User: The target is a DUF3006 domain-containing protein from Eubacteriales, possibly just one domain of it. The modelled site spans strand residues and a helical stretch near the C terminus, and the binder is a nanobody.

Target: MKKVIIDRFEGDFAVCEDEDRKIINIEKSRLPKDAKEGTVLIIMGDKEDDIKVDYAETEARKSRIKRMMDSLFN

Starting nanobody: EVQLVESGGGLVQPGGSLTLSCAASGSTFSFYFMAWYRQAPGKKRELVAGILNNGYARYADSVKGRFTISRDNAKNSVYLQMNSLRAEDTAVYYCAVSENGNLRALHWGQGTLVTVSS

In silico complex, binder last:
């Protein structure tokens, strides 16, 4: 089980960042319909894998990032 | 390796306008946070404006109401529309992107010079 965050979309892929700060590309066709930039995904395996949105972590991370950005501007 | 290509700098009169552009590339890099910094001669590099990949943007107090940051995620590009330019806006402007979730760990472009002078 692996968590990644969608950074951006390029062509047919979501460019995602894993917990080790490595980039992983995931085909858009494998994503939940509501996945977008900033969405935290849970990847359960490599086969016909369920990829699910971690809604709680998506919201928690969104709040943290906004606070971090606000702190850059004081 | 991340590549940042800036353009749009130049000489402009006080009260004038200028648009800076920056295209980012790098298949192994995150472009989660993109920003413009500037550095005047003899001064520290300072944050001018920043924008997240969801469009949330913030500005330094000195440029609020005059500058607008925007981005095009499909092109991995960030823009700075600078209006009502003043002599104190004269600086080298740097495009920057953050590493991962650390908004203070930045990769920098080469910079583009903006000179505001009559």
């Amino acid at each position: 089980m692996k968590k990644v965050i969608i950074d951006r979309f390029e062509g047919d892929f979501a460019v995602c960042e894993d917990e080790d700060r490595k980039i992983i590309n995931i085909e858009k066709s494998r994503l939940p319909k509501d996945a977008k930039e900033g969405t935290v995904l849970i990847i359960m395996g490599d086969k016909e894998d369920d990829i699910k949105v971690d809604y709680a972590e998506t919201e928690a991370r969104k709040s943290r990032i906004k606070r971090m950005m606000d702190s850059l501007f004081n | 390796e991340v590549q940042l290509v800036e353009s749009g700098g130049g000489l402009v009169q006080p009260g004038g306008s200028l648009t800076l552009s920056c295209a980012a590339s790098g298949s192994t890099f995150s472009f989660y946070f993109m920003a413009w910094y500037r550095q005047a001669p003899g001064k520290k590099r300072e944050l001018v404006a920043g924008i997240l990949n969801n469009g949330y943007a913030r500005y330094a107090d000195s440029v609020k109401g005059r500058f607008t940051i925007s981005r095009d995620n499909a092109k991995n590009s960030v823009y700075l529309q600078m209006n009502s330019l003043r002599a104190e806006d004269t600086a080298v402007y740097y495009c920057a992107v953050s590493e991962n979730g650390n908004l203070r760990a930045l990769h920098w472009g080469q910079g583009t010079l903006v000179t505001v002078s009559s």

How should I read the comparisons?

Advisor: Every structure and binding effect here is computed, and none is measured. Each mutant is made from and compared with the reference, the best design so far. Numbering runs sequentially along each chain, without an antibody scheme, and all substitutions are in the nanobody.

User: What happens with Ser27 to Gln in CDR1 plus Arg58 to Leu in CDR2?

Advisor: The pair is expected to hurt badly. Ser27 only grazes target Arg8 and Ile23, whereas Arg58 lies against target Met69 and Phe73 and forms a salt bridge with Asp70. The mutant cannot be placed reliably. Losing the bridge is a plausible cause, though neither substitution is isolated.

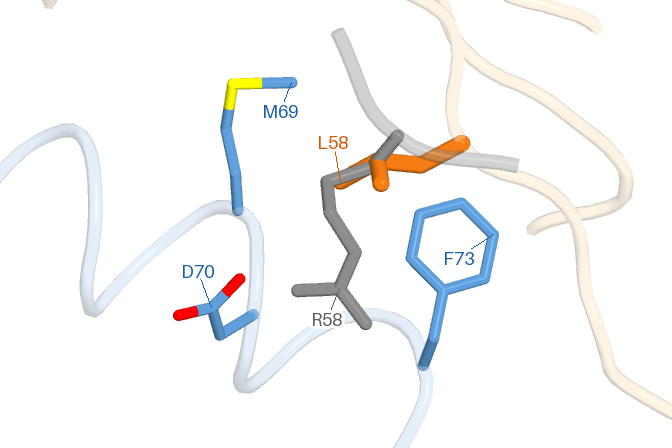
Arg58 to Leu, with the old side chain gray, the new one orange, and target Met69, Asp70 and Phe73 blue. Each close-up shows one of several predicted models, with close polar atoms joined by dashes; the text goes by what most predictions agree on, which may be fewer bonds.

User: And Tyr59 to Trp in CDR2?

Advisor: The modelled interaction is about the same, so Tyr59 stays. Either ring only brushes target Phe73.

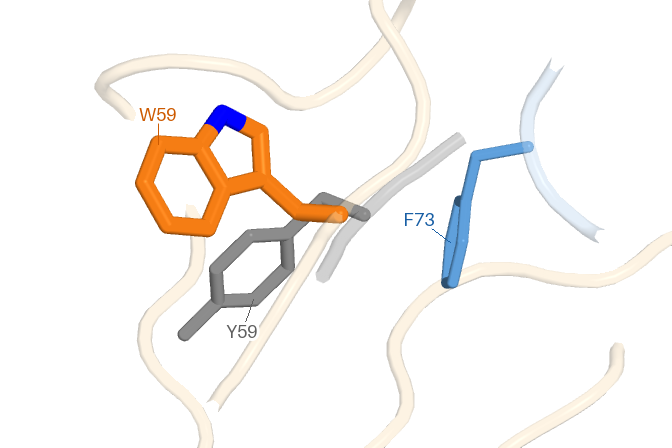
Tyr59 to Trp beside target Phe73.

User: What about Arg58 to Tyr?

Advisor: The modelled interaction gets much weaker, with no dependable placement of the nanobody. Tyrosine could suit the target's Met69 and Phe73, but it has no positive charge to offer Asp70.

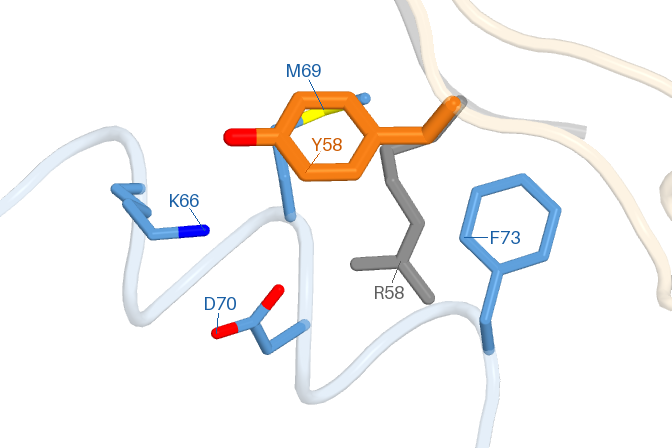
Arg58 to Tyr with target Lys66, Met69, Asp70 and Phe73.

User: Arg58 to Leu together with Asn100 to Glu in CDR3?

Advisor: This combination is expected to hurt. Leu58 still touches target Met69, Asp70 and Phe73, but without the salt bridge. Position 100 leaves target Glu17 and pairs with the charges of Arg61 and Arg64. CDR1 also rearranges: Gly26, Phe29 and Phe31 lose backbone hydrogen bonds to the target's Asp7 and Arg8 segment, Thr28 engages target Arg8 and Ile23, and Phe29 meets Asp7. The gains apparently fail to cover the losses.

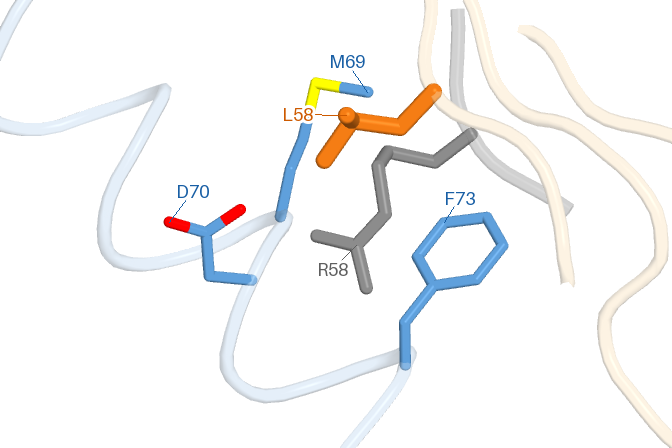
Arg58 to Leu with target Met69, Asp70 and Phe73.

User: How does Phe31 to Tyr in CDR1 fare?

Advisor: It is expected to make little difference and is not kept. Both residues rest against target Arg8 and make a backbone hydrogen bond to Asp7. Framework Asn76 gains a hydrogen bond to target Arg8 as the nanobody's Gly26 loses its own.

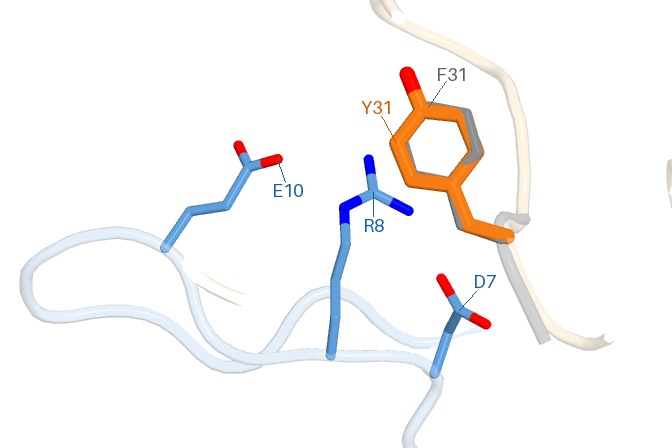
Phe31 to Tyr near target Asp7, Arg8 and Glu10.

User: Leu52 to Ile in CDR2?

Advisor: Predicted binding hardly moves, so Leu52 remains. Isoleucine keeps the contact with target Ile65 but gives up Met69, and the bond from Gly26 to target Arg8 disappears, seemingly at little cost.

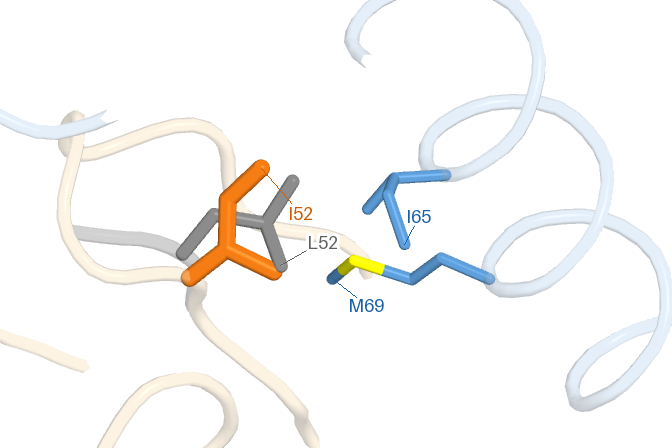
Leu52 to Ile with target Ile65 and Met69.

User: And next door, Ile51 to Leu?

Advisor: The modelled interaction gets weaker. Either side chain scarcely reaches target Met69, so the effect is probably indirect. Nanobody Gly26, Phe29 and Phe31 lose their backbone bonds to the target, while Tyr32 picks up target Glu37 and Gly38, and Leu52 picks up target Lys66.

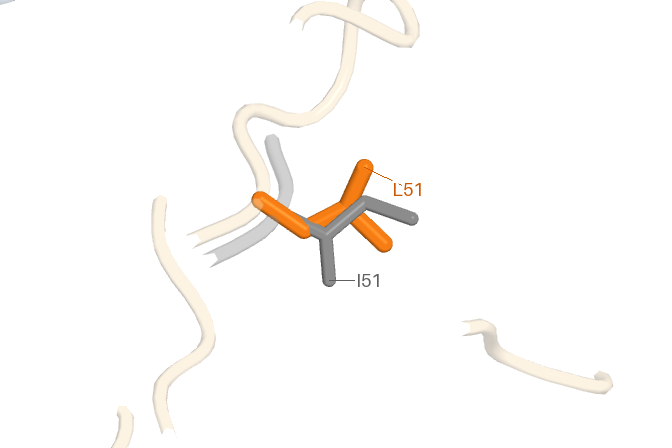
Ile51 to Leu, with the old binder laid onto the new pose and no target residue close enough to draw.

User: What does Arg58 to Ile do?

Advisor: It is expected to hurt, and the mutant's pose is uncertain. Like leucine and tyrosine, isoleucine cannot form a salt bridge with target Asp70, which suggests that hydrophobic contact alone is insufficient here.

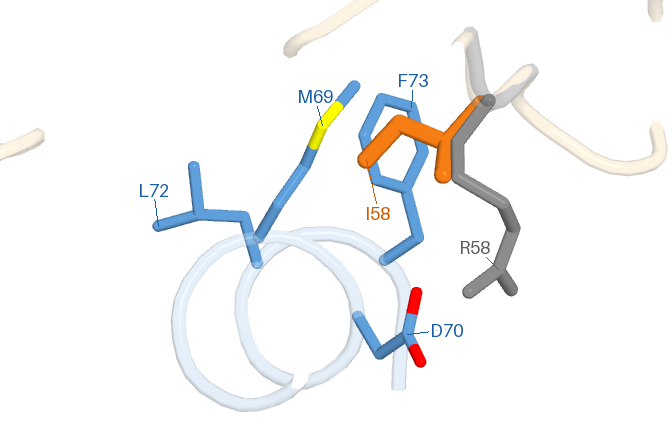
Arg58 to Ile, laid onto the earlier design's pose, with target Met69, Asp70, Leu72 and Phe73.

User: Asn100 to Asp?

Advisor: No real change is predicted, and the starting design is still the reference. Asn100 sits against target Glu17, whereas aspartate only skims Arg21, perhaps avoiding a like charge. CDR1 rearranges as it does in the mutant carrying Glu100.

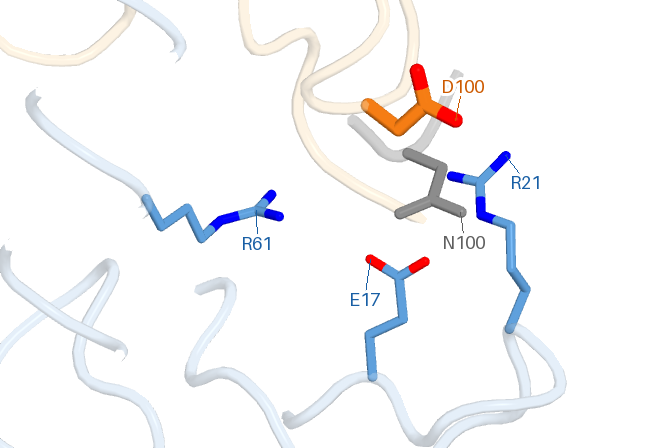
Asn100 to Asp near target Glu17, Arg21 and Arg61.

User: Asn100 to Thr?

Advisor: The modelled interaction gets stronger, and this mutant becomes the reference. Threonine keeps the contact with target Glu17, adds a hydrogen bond to it, and also leans on Arg21. A small, neutral side chain with a hydroxyl probably fits well beside these opposite charges.

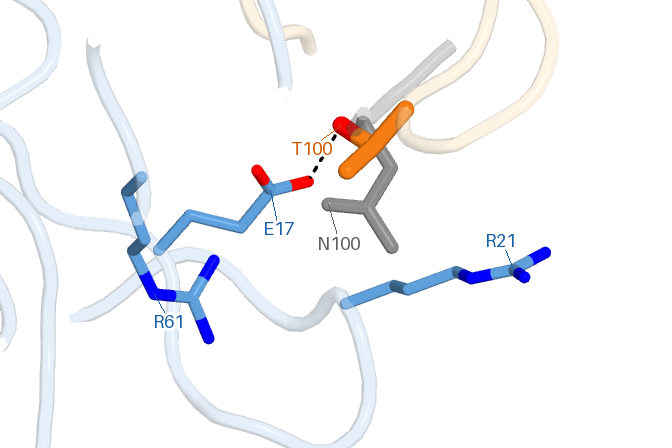
Asn100 to Thr near target Glu17, Arg21 and Arg61.

User: What about Tyr32 to Ile in CDR1?

Advisor: This is expected to help, so Ile32 joins Thr100 in the reference. It preserves the contact with target Ile65, a natural partner for an aliphatic side chain, but loses the backbone bond to Asp7. Nanobody Gly26, Phe29 and Phe31 also lose their backbone bonds, while Thr28 gains one to target Arg8 and touches Ile23, and Phe29 settles against target Asp7. A similar shift brings no gain with Asn100 to Asp, so it does not fully explain the result.

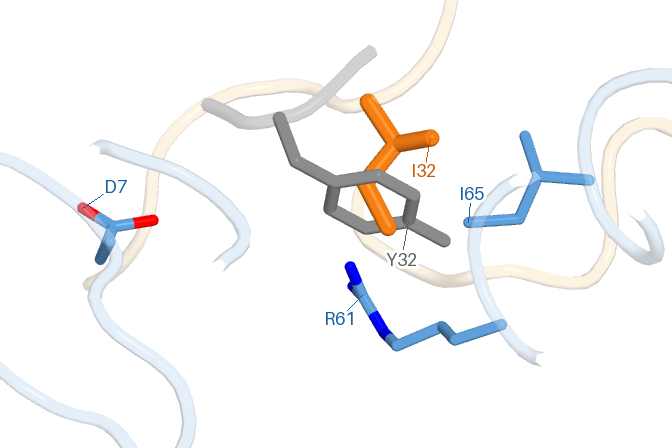
Tyr32 to Ile with target Asp7, Arg61 and Ile65.

User: Asn54 to Asp in CDR2?

Advisor: The predicted effect is neutral, and Asn54 stays. Both residues make only glancing contact with target Lys62, and the added charge forms no salt bridge.

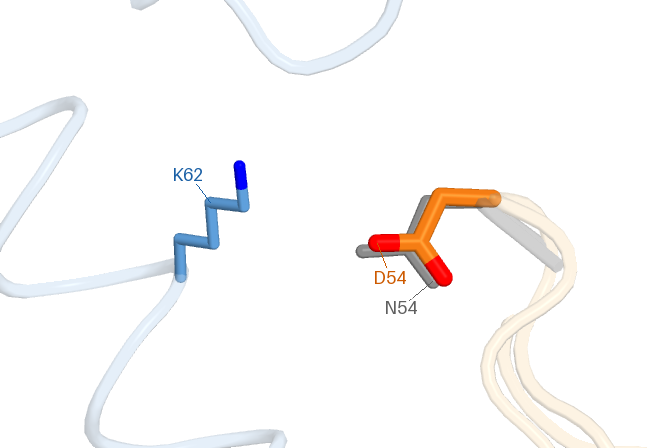
Asn54 to Asp beside target Lys62.

User: How about Gly50 to Phe, also in CDR2?

Advisor: That substitution is expected to hurt. Glycine hardly reaches target Met69 and Phe73, while the ring presses against both and Leu72, and nanobody Ala60 gains contact with Phe73. However, the nanobody's Tyr56 and Arg58 lose target Met69, and its Arg104 loses Leu72. The ring seems to displace useful neighbours.

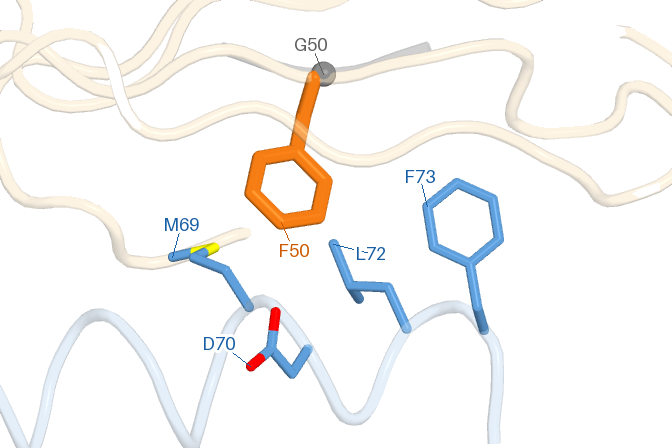
Gly50 to Phe with target Met69, Asp70, Leu72 and Phe73.

User: Ser30 to Thr in CDR1 plus Gly101 to Pro in CDR3?

Advisor: Together they make the modelled interaction stronger, and both enter the reference. Ser30 by now hydrogen bonds to target Asp7 through backbone and side chain, and threonine does likewise. Gly101 only brushes target Met68, whereas proline rests on Ile65 and may stiffen the loop. Neither substitution can be credited alone.

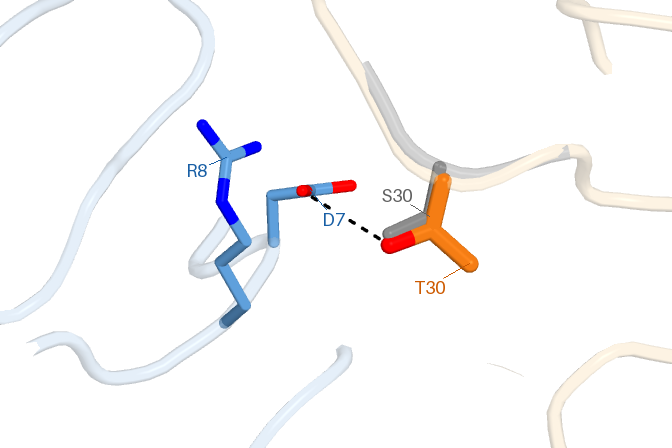
Ser30 to Thr with target Asp7 and Arg8.

User: Gly50 to Asn?

Advisor: The modelled interaction gets far weaker, and no trustworthy pose emerges. Glycine sits just within reach of target Met69 and Phe73. Since phenylalanine also fares poorly, room is probably limited, and a polar amide may suit that greasy surface even less.

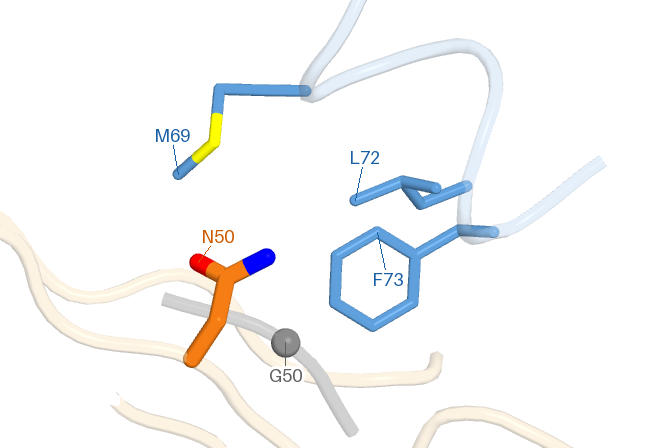
Gly50 to Asn with target Met69, Leu72 and Phe73.

User: And Thr30 to Tyr?

Advisor: It is expected to hurt a great deal. Tyrosine still touches target Asp7 but loses threonine's hydrogen bonds to it, and nanobody Phe29 loses target Lys22. The ring is probably too large to preserve that close polar fit.

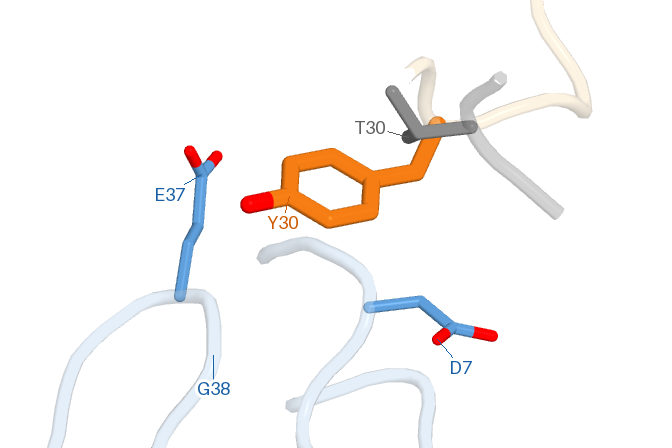
Thr30 to Tyr with target Asp7, Glu37 and Gly38.

User: Which design comes out best overall?

Advisor: The one carrying Ser30 to Thr, Tyr32 to Ile, Asn100 to Thr and Gly101 to Pro. Its modelled interaction is much stronger than the starting design's, and its interface is predicted with confidence.

Final nanobody: EVQLVESGGGLVQPGGSLTLSCAASGSTFTFIFMAWYRQAPGKKRELVAGILNNGYARYADSVKGRFTISRDNAKNSVYLQMNSLRAEDTAVYYCAVSETPNLRALHWGQGTLVTVSS

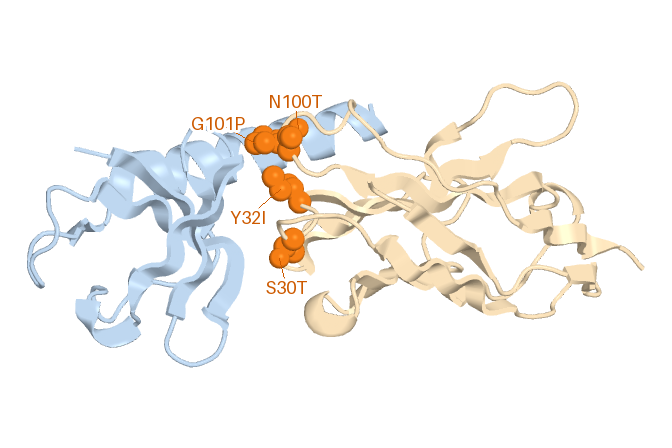
The whole final complex, with the target pale blue, the binder pale orange and side chains that differ from the start as orange spheres.

User: So what does this target want from a binder?

Advisor: Along the target's helical stretch, the predictions favor hydrophobic cover for Ile65, Met68, Met69, Leu72 and Phe73, supplied mainly by nanobody Ile32, Phe33, Leu47, Leu52, Pro101 and Leu103. They also favor polar partners for target Asp70: a hydrogen bond from Tyr56 and the positive charge of Arg58.

On the strands, they favor a small hydroxyl side chain at nanobody position 30 for target Asp7, with Thr28 making a backbone bond to target Arg8 and the Phe29 ring spread over the neighbouring surface. Threonine is preferred at nanobody position 100, although its contacts with target Glu17 and Arg21 are not evident in the final complex.

Within the nanobody, the predictions argue against uncharged replacements for Arg58, added bulk at Gly50, a large ring at position 30 and leucine at position 51.